# Substitutions in a minibinder against dUTP diphosphatase

Target, dUTP diphosphatase: MLSKLHEAIETTSESGYRLGTYFSQVDTKPNPLQIKVKYFADIEPIQKISKGDWIDLRSATDIELKQGEYALIPLGVGMKLPEGYEANPVPRSSTYKNFGIIQTNHFGVIDNSYSGNEDQWHFPALAMRDTVIKKNDRICQFRIQEVMPEVEIVTVENLDAVSRGGIGSTGKA

Starting minibinder, 67 residues: VSNLTIAEADEALALLQRYMDNDDEDDDSDWDAFEDKMAKAGITEEFEVPGQAVAYVYRLRREKLAQ

In silico complex, binder last:
């Protein structure tokens, strides 16, 4: 029995999955990446919950917007992200449903350089209806992603793969 | 003419806040209760989003306090 476990460990040193299975719970928890957060307002602390991949962000202030009004809504946070990561603030599924606002840049990008002591995050909102947003209302969410690897862009005259054709190109009856 | 009292406006705002804080997207019970409260007060204003309703109730509340 013990020798078979020893062989399994040797074999799986080339496959981390089997090693993790062998050592169960104590060995399965790598150290998490850290996001350092500074709060610019007295809001509920943000938390990563196990339910989903996205972390909710809150309005730092009460704000009333008229239909058609644009505002940079302060989110009361600034962050230092792990090296090699960026953050992507986006609306929640409920952002328009609850507040009638849209995010004007469509997909937020906070790169790692936006990490100074005065670099507060904002939500660029266009109000499609008169609305009131309260401090601590969850108006958007974010996750972090690894930055694009080094790439070389190479111009070619032709692509190598056989064309699958465009819409309607197969024309089958 | 049945308008909201200050207490009723505060109750309506609490219902709207609970609805917006509820992560269960299929649970409309607080929204339905808010609509029932508005209807019983004779309010026919239609709301497309809760933030709009919050703005409306705050306006009524401010007007009531100014009386």
């Amino acid at each position: 029995m013990l020798s078979k476990l020893h062989e399994a460990i040797e074999t799986t040193s080339e496959s981390g999955y089997r090693l993790g299975t062998y050592f169960s719970q104590v060995d399965t928890k790598p150290n998490p990446l850290q996001i350092k957060v500074k709060y610019f307002a007295d809001i509920e602390p943000i938390q990563k919950i196990s339910k989903g991949d996205w972390i909710d962000l809150r309005s730092a202030t009460d704000i009333e917007l008229k239909q058609g009004e644009y505002a940079l809504i302060p989110l009361g946070v600034g962050m230092k992200l792990p090296e090699g990561y960026e953050a992507n603030p986006v609306p929640r599924s409920s952002t328009y449903k609850n507040f009638g606002i849209i995010q004007t840049n469509h997909f937020g990008v906070i790169d790692n350089s936006y990490s100074g002591n005065e670099d507060q995050w904002h939500f660029p909102a266009l109000a499609m209806r008169d609305t009131v947003i309260k401090k601590n209302d969850r108006i958007c969410q974010f996750r972090i992603q690894e930055v694009m690897p080094e790439v070389e862009i190479v111009t070619v005259e032709n692509l190598d793969a056989v064309s699958r054709g465009g819409i309607g190109s197969t024309g089958k009856a | 003419v049945s308008n909201l009292t200050i207490a009723e406006a505060d109750e309506a705002l609490a219902l709207l806040q609970r609805y917006m804080d509820n992560d269960d997207e299929d649970d409309d019970s607080d929204w339905d209760a808010f609509e029932d409260k508005m209807a019983k007060a004779g309010i026919t204003e239609e709301f497309e989003v809760p933030g709009q309703a919050v703005a409306y109730v705050y306006r009524l509340r401010r007007e009531k306090l100014a009386q």

The site on the target combines a helical stretch, including Lys97, Asn98 and Phe99, with a strand carrying Thr131 and Val132. The loops around them are rich in charge, with Arg92, Arg129, Lys134, Asp137 and Arg138. In the starting design, binder helix 1 meets target residues 97 to 99, Asp137 and Arg138, while binder helix 3 begins at target Asn98 and runs across Val132. Acidic residues in the binder's loops reach toward the target's arginines.

All structures here, and all verdicts on whether binding goes up, goes down or holds, come from computation rather than measurement. Each mutant is made from the baseline, meaning the best design so far, and is compared with it.

Mutant 1. E48R ranks far worse than the starting design. Binder Glu48, in a loop, lies against target Arg129 and forms a salt bridge with it. With arginine there, the binder cannot be placed reliably on the target. A likely cause is that the substitution turns an attraction into a repulsion between positive side chains. Glu48 stays.

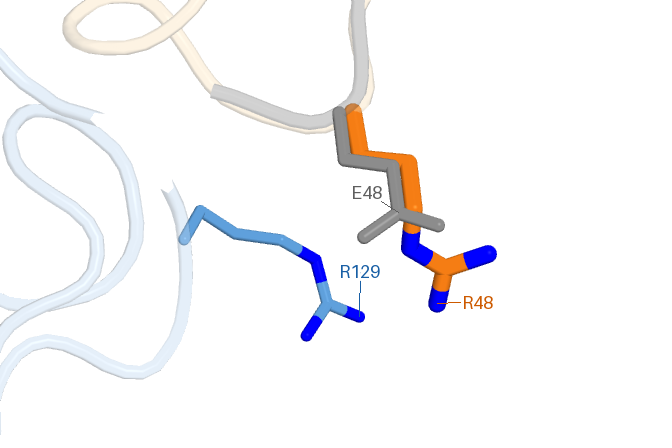
E48R laid onto the baseline pose, with the old side chain in gray, the new one in orange and target Arg129 in blue. Throughout, dashed lines are the polar contacts of just the one model drawn; a bond that most other predictions lack is treated as absent in the text.

Mutant 2. M20I and G51V together are predicted to diminish binding sharply. In the baseline, binder Met20 in helix 1 rests on target Asn98 and Phe99, and binder Gly51, near the start of helix 3, makes backbone-to-backbone hydrogen bonds with target Asn98 and Val132. The mutant has no trustworthy bound structure. Such a close backbone approach may leave no room for valine, but this pair cannot show which substitution is responsible. Neither is carried forward.

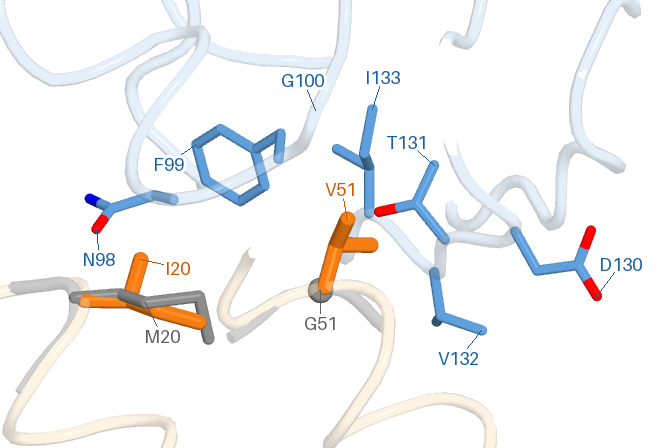
G51V and M20I laid onto the baseline pose, near target Asn98, Phe99, Thr131 and Val132.

Mutant 3. E25D leaves predicted affinity about the same. Binder Glu25, a loop residue, hydrogen-bonds to target Ser93, whereas the shorter aspartate forms a salt bridge with target Lys97. Binder Tyr19 also stops touching that lysine. The gain and the losses may roughly cancel, and the baseline keeps Glu25.

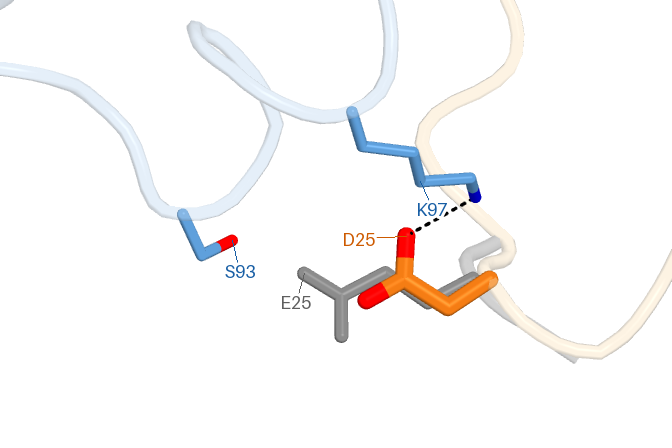
E25D with target Ser93 and Lys97.

Mutant 4. With E48A, predicted affinity falls. Alanine has neither the charge to pair with target Arg129 nor the length to lie along it as binder Glu48 does, and the binding mode becomes uncertain. Since trimming the side chain is harmful even without adding a positive charge, the glutamate appears to contribute in its own right. The substitution is dropped.

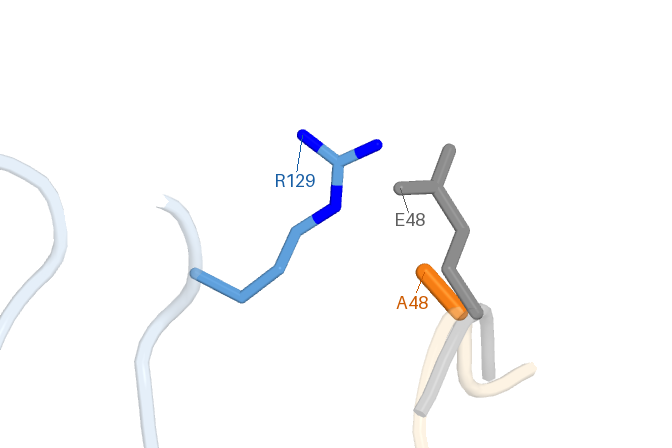
E48A beside target Arg129.

Mutant 5. The combination of D23S and E48D ranks worse. In the baseline, binder loop residue Asp23 forms salt bridges with target Arg92 and Arg138, while binder Glu48 pairs with target Arg129. The mutant's placement is too doubtful for new contacts to be read. Serine removes a charge and aspartate shortens the reach of another, so either could account for the loss. The starting design remains the baseline.

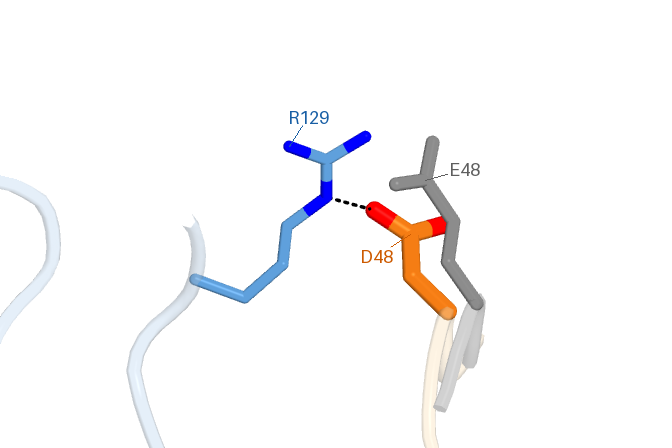
E48D beside target Arg129.

Mutant 6. D23Q is predicted to diminish binding. Glutamine can make hydrogen bonds, but it is neutral and cannot replace the salt bridges from binder Asp23 to target Arg92 and Arg138. No dependable pose emerges. Together with the serine-containing mutant, this suggests that the arginines prefer a negative partner. Asp23 is retained.

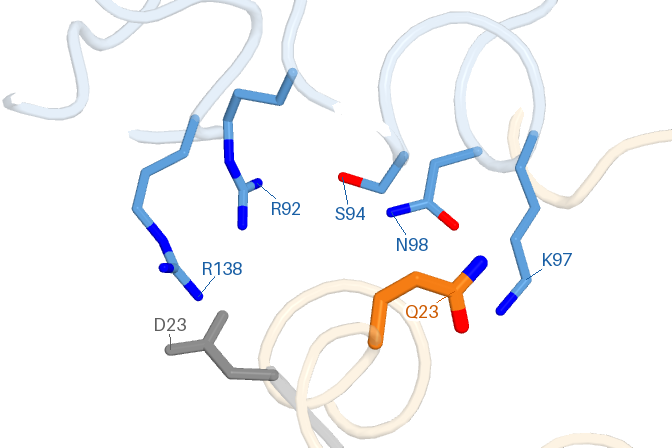
D23Q laid onto the baseline pose, with target residues including Arg92 and Arg138.

Mutant 7. V54F is predicted to boost binding. Binder Val54, in helix 3, touches only target Val132, while phenylalanine covers Val132 and reaches Lys134. The larger ring plausibly buries more nonpolar surface, including the lysine's hydrocarbon stem. Farther along the helix, binder Arg62 gains a salt bridge with target Glu64. Some contacts go: binder Tyr19 leaves target Lys97, binder Val49 leaves target Gly100, and binder Gly51 loses its backbone hydrogen bond with target Val132. This mutant becomes the baseline.

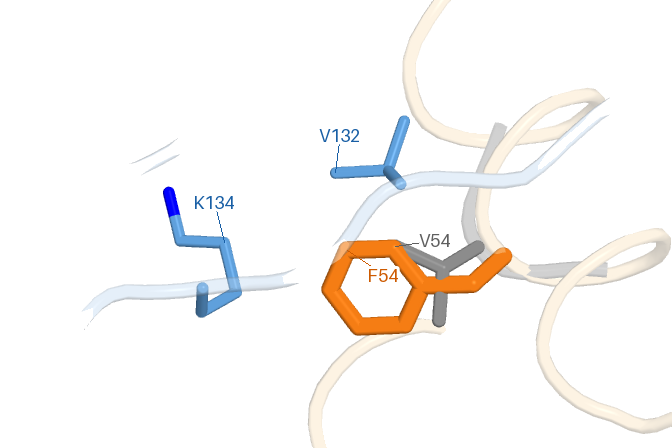
V54F with target Val132 and Lys134.

Mutant 8. R62N ranks worse than the new baseline. Binder Arg62 reaches from helix 3 to target Glu64, but the short, neutral asparagine finds no lasting contact with the target. Binder Tyr58 also loses its packing against target Val132. The result suggests that the salt bridge is useful, and Arg62 stays.

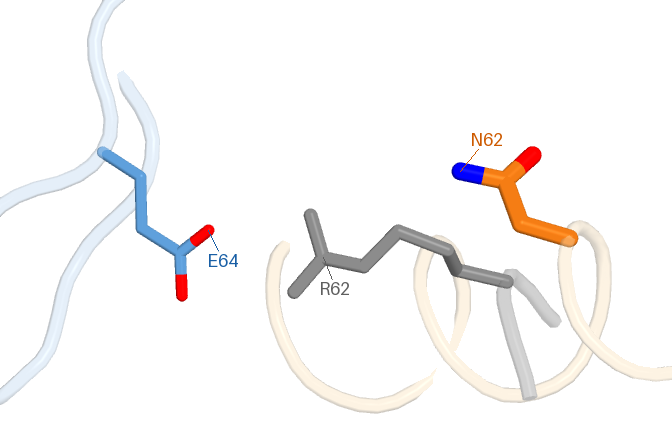
R62N with target Glu64.

Mutant 9. Predicted affinity falls steeply with G51A. Binder Gly51 hydrogen-bonds backbone to backbone with target Asn98, and with alanine the complex is no longer modelled with confidence. The chains probably sit too close here to admit even a methyl group. The same crowding could explain mutant 2, which places a bulkier valine at this position. Glycine is kept.

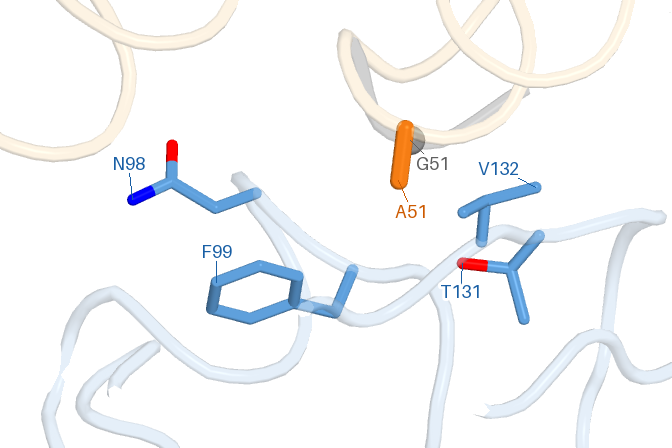
G51A among target Asn98, Phe99, Thr131 and Val132.

Mutant 10. Q17R lowers predicted affinity. Binder Gln17, in helix 1, hydrogen-bonds to target Asp137. Arginine makes a salt bridge there instead and leans on target Lys134, while binder Asp21 trades its closeness to target Asp137 for a salt bridge with target Arg138. These contacts look mostly favorable and do not explain the result, although a positive charge beside Lys134 may carry a cost. The baseline is unchanged.

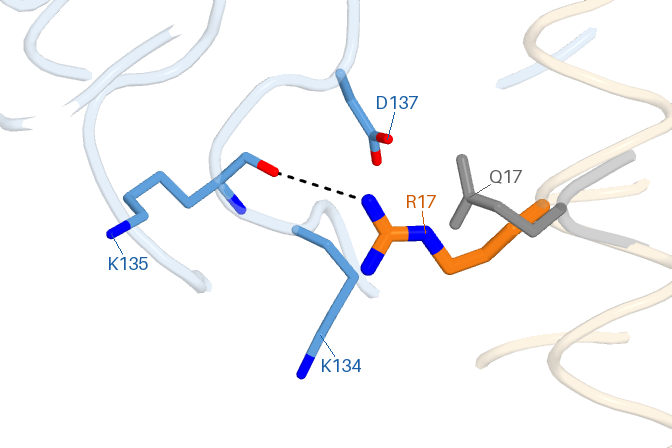
Q17R with target Lys134, Lys135 and Asp137.

Mutant 11. D21N with R62K ranks worse. In binder helix 1, Asn21 keeps the backbone hydrogen bond to target Arg138 and removes the like-charge approach to target Asp137. In helix 3, binder Lys62 preserves the salt bridge with target Glu64. Binder Pro50 and Tyr58 even gain packing against target Lys97 and Glu64, respectively. The contacts offer no clear reason for the decline, and it cannot be assigned to either substitution alone. Both are dropped.

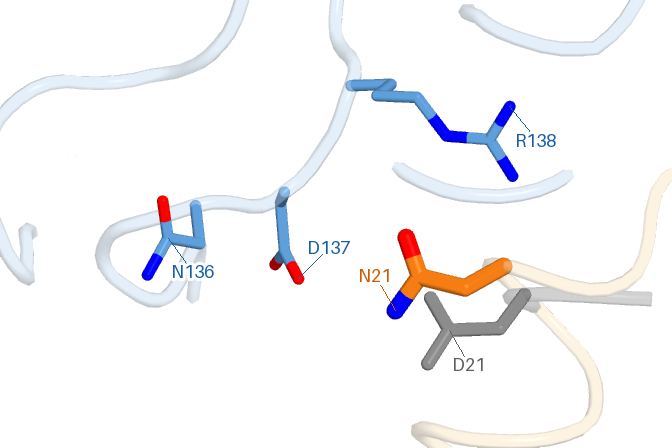
D21N with target Asn136, Asp137 and Arg138.

Mutant 12. With V49T and Q52E, predicted affinity rises. Binder loop residue Val49 lies against target Lys97 and Arg129. Threonine is similar in shape and still touches Lys97, but it adds hydrogen bonds to that residue's backbone and to Arg129. In helix 3, binder Glu52 rests on target Arg129 as the glutamine does, now with a complementary charge. Binder Gly51 gains a backbone hydrogen bond with target Lys97. Against this, binder Met20 loses its hydrogen bond to target Asn98 and its contact with Phe99, and binder Glu48 loses its salt bridge. A better polar match around Arg129 may explain the gain, though the credit cannot be divided. Both substitutions enter the baseline.

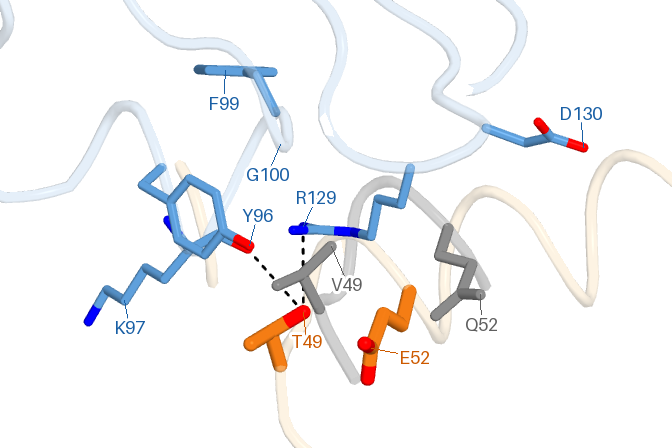
V49T and Q52E with target residues including Tyr96, Lys97, Arg129 and Asp130.

Mutant 13. E25Y plus Y58I is predicted to diminish binding greatly. Binder Glu25 only grazes target Ser93 in this baseline, whereas tyrosine hydrogen-bonds to Ser93 and Ser94 and sits against the latter. In helix 3, binder Tyr58 contacts target Glu64 and Val132, but isoleucine holds no steady contact. The hydrogen bonds that binder Thr49 and Gly51 gain in mutant 12 disappear, and the contacts lost by binder Met20 and Glu48 return. Either substitution could be disturbing the fit, and neither is kept.

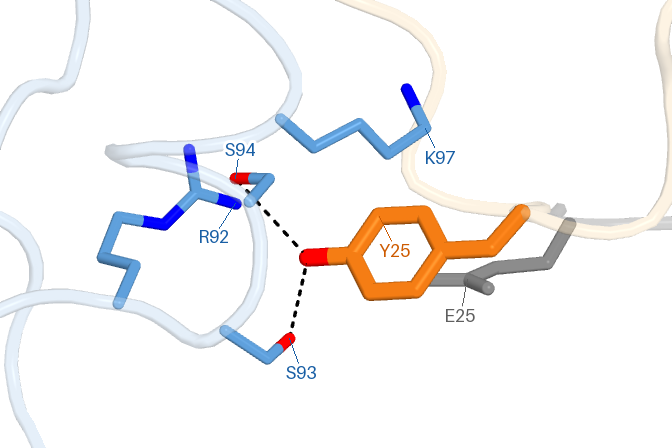
E25Y with target Arg92, Ser93, Ser94 and Lys97.

Mutant 14. F54E ranks far worse. Glutamate at binder position 54 forms a salt bridge with target Lys134, but it gives up the ring's packing against Val132 and Lys134 and brings a negative charge near target Asp137. The binder shifts, and its Thr49 and Gly51 lose their hydrogen bonds to target Lys97, as does Thr49 to target Arg129. Nonpolar coverage seems to matter more at this spot than a charge pair. Phe54 stays.

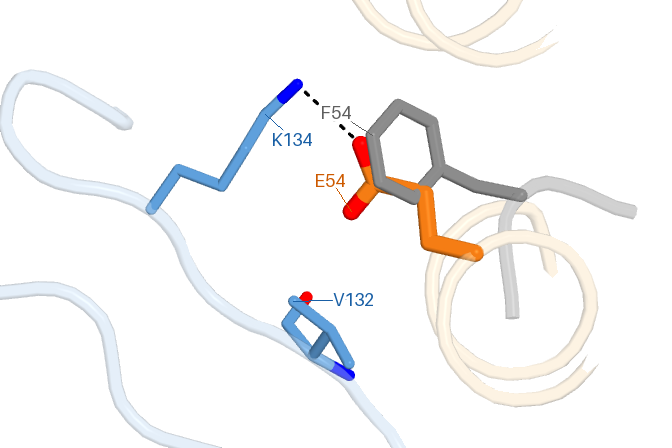
F54E with target Val132 and Lys134.

Mutant 15. P50A is predicted to boost binding. Binder Pro50, at the start of helix 3, only brushes target Lys97 and Asn98. Alanine settles against Asn98 and makes a backbone-to-backbone hydrogen bond with Lys97, plausibly because it has the backbone NH that proline lacks. Binder Met20 recovers its hydrogen bond to target Asn98 and its contact with Phe99, and binder Glu25 bonds to target Ser93 again. The gain comes despite the loss of hydrogen bonds from binder Thr49 to target Lys97 and Arg129, and from binder Gly51 to Lys97. Ala50 joins the baseline.

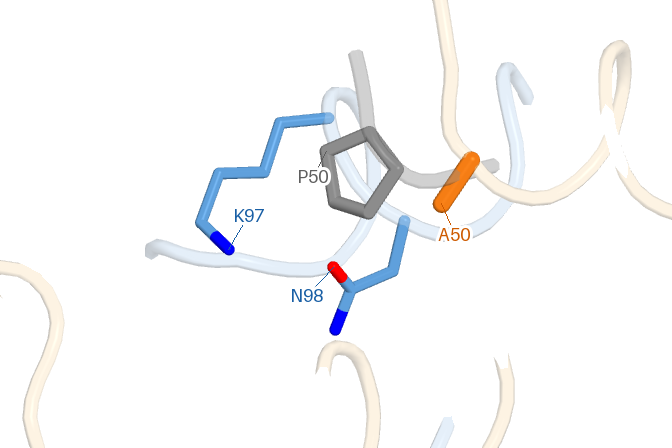
P50A with target Lys97 and Asn98.

Mutant 16. D21V causes a large fall in predicted affinity. Binder Asp21 has a backbone hydrogen bond to target Arg138 but sits near the like charge of target Asp137. Valine removes that charge, yet leaves the binder without a credible pose. Both mutants lacking this aspartate fare worse, so its charge may be useful beside Arg138, and a branched nonpolar side chain may suit this polar patch especially poorly. Asp21 is retained.

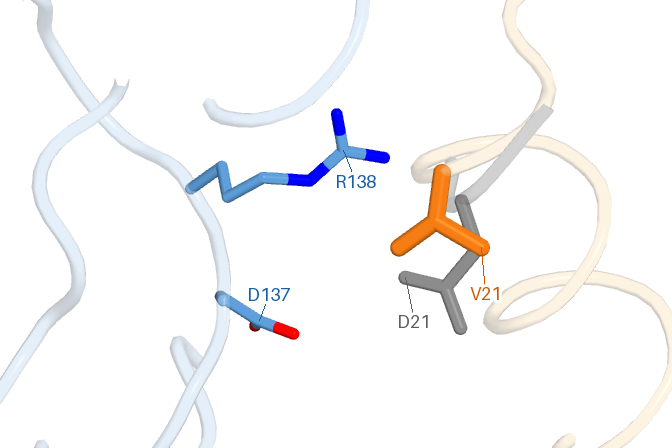
D21V laid onto the baseline pose, beside target Asp137 and Arg138.

Mutant 17. Y58N ranks about level with the baseline. Binder Tyr58 lies against target Glu64, while asparagine makes only glancing contact with Glu64 and Val132. The ring therefore seems to add little in this background. That does not settle the cause in mutant 13, where both the replacement and the baseline differ. Tyr58 stays.

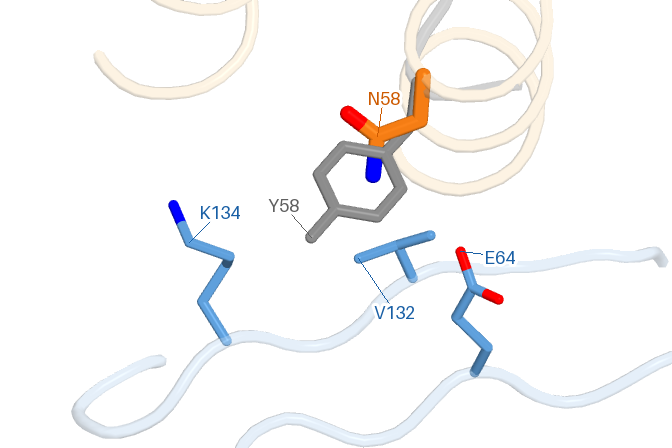
Y58N with target Glu64, Val132 and Lys134.

Mutant 18. Predicted binding is essentially unchanged by A55S. In binder helix 3, alanine and serine both fit against target Asp130 and Thr131. The added hydroxyl appears to be tolerated but gains no hydrogen bond to the target. The baseline keeps Ala55.

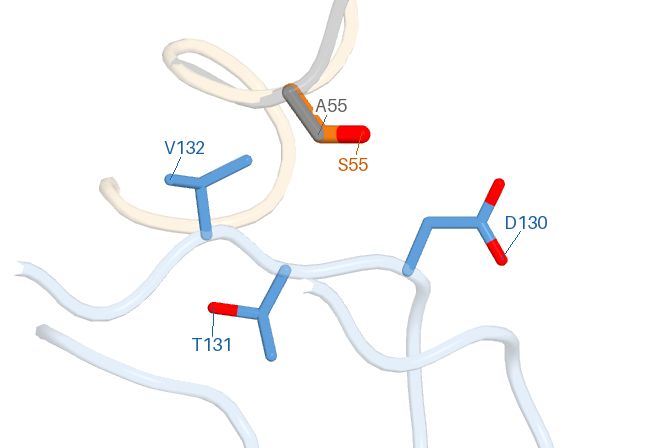
A55S with target Asp130, Thr131 and Val132.

Mutant 19. M20I, on its own, ranks better. Like methionine, isoleucine in binder helix 1 rests on target Asn98 and Phe99 and keeps the backbone hydrogen bond to Asn98. Elsewhere, binder Gly51 regains its backbone hydrogen bond with target Val132. The unchanged local contacts do not explain the gain, though a shorter, less flexible side chain might let the binder seat more closely. The result also points to G51V as the likelier problem in mutant 2, allowing for the different baseline. Ile20 is carried forward.

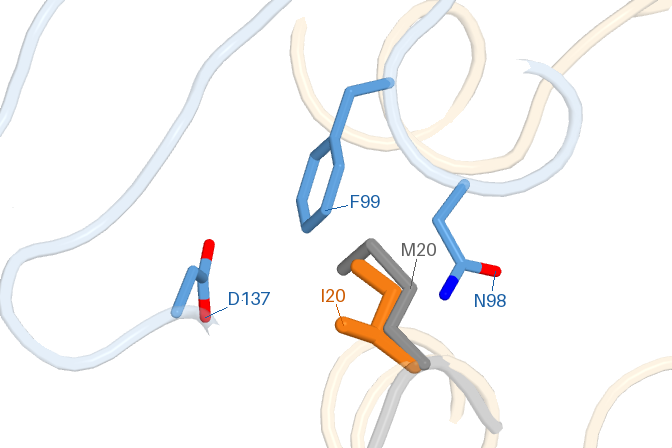
M20I with target Asn98, Phe99 and Asp137.

Mutant 19 is the best design overall. It carries M20I, V49T, P50A, Q52E and V54F, ranks far better than the starting design, and has a confidently predicted interface.

Final sequence: VSNLTIAEADEALALLQRYIDNDDEDDDSDWDAFEDKMAKAGITEEFETAGEAFAYVYRLRREKLAQ

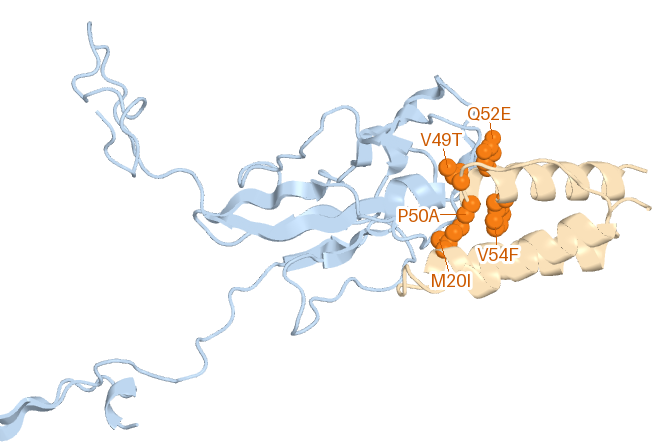
The whole final complex, with the target in pale blue, the binder in pale orange and the side chains that differ from the start as orange spheres.

The predictions favor a binder that brings the start of helix 3 close enough to pair with the target's backbone at Lys97, Asn98, Asp130 and Val132. That calls for glycine at binder position 51 and alanine in preference to proline at 50. Nonpolar side chains support this approach, with phenylalanine at binder position 54 over target Val132 and Lys134, and isoleucine at binder position 20 against target Asn98 and Phe99.

Around that center, the predictions favor acidic residues facing the target's arginines: binder Asp23 toward Arg92 and Arg138, binder Asp21 near Arg138, and binder Glu48 toward Arg129. Binder Thr49 and Glu52 are favored as a pair, and in the final model Glu52 also forms a salt bridge with target Arg129. Binder Arg62 suits target Glu64, and binder Gln17 suits target Asp137. There is some freedom at binder positions 25, 55 and 58, which accept aspartate, serine and asparagine, respectively.

The changes to avoid in the binder, according to the predictions, are a side chain at position 51, an acid at 54, valine at 21, arginine at 17 or 48, loss of the charge at 23, 48 or 62, and the combination of Tyr25 with Ile58. A new salt bridge is not enough reason to keep a substitution, since those gained at binder positions 17, 25 and 54 bring no rise in predicted affinity.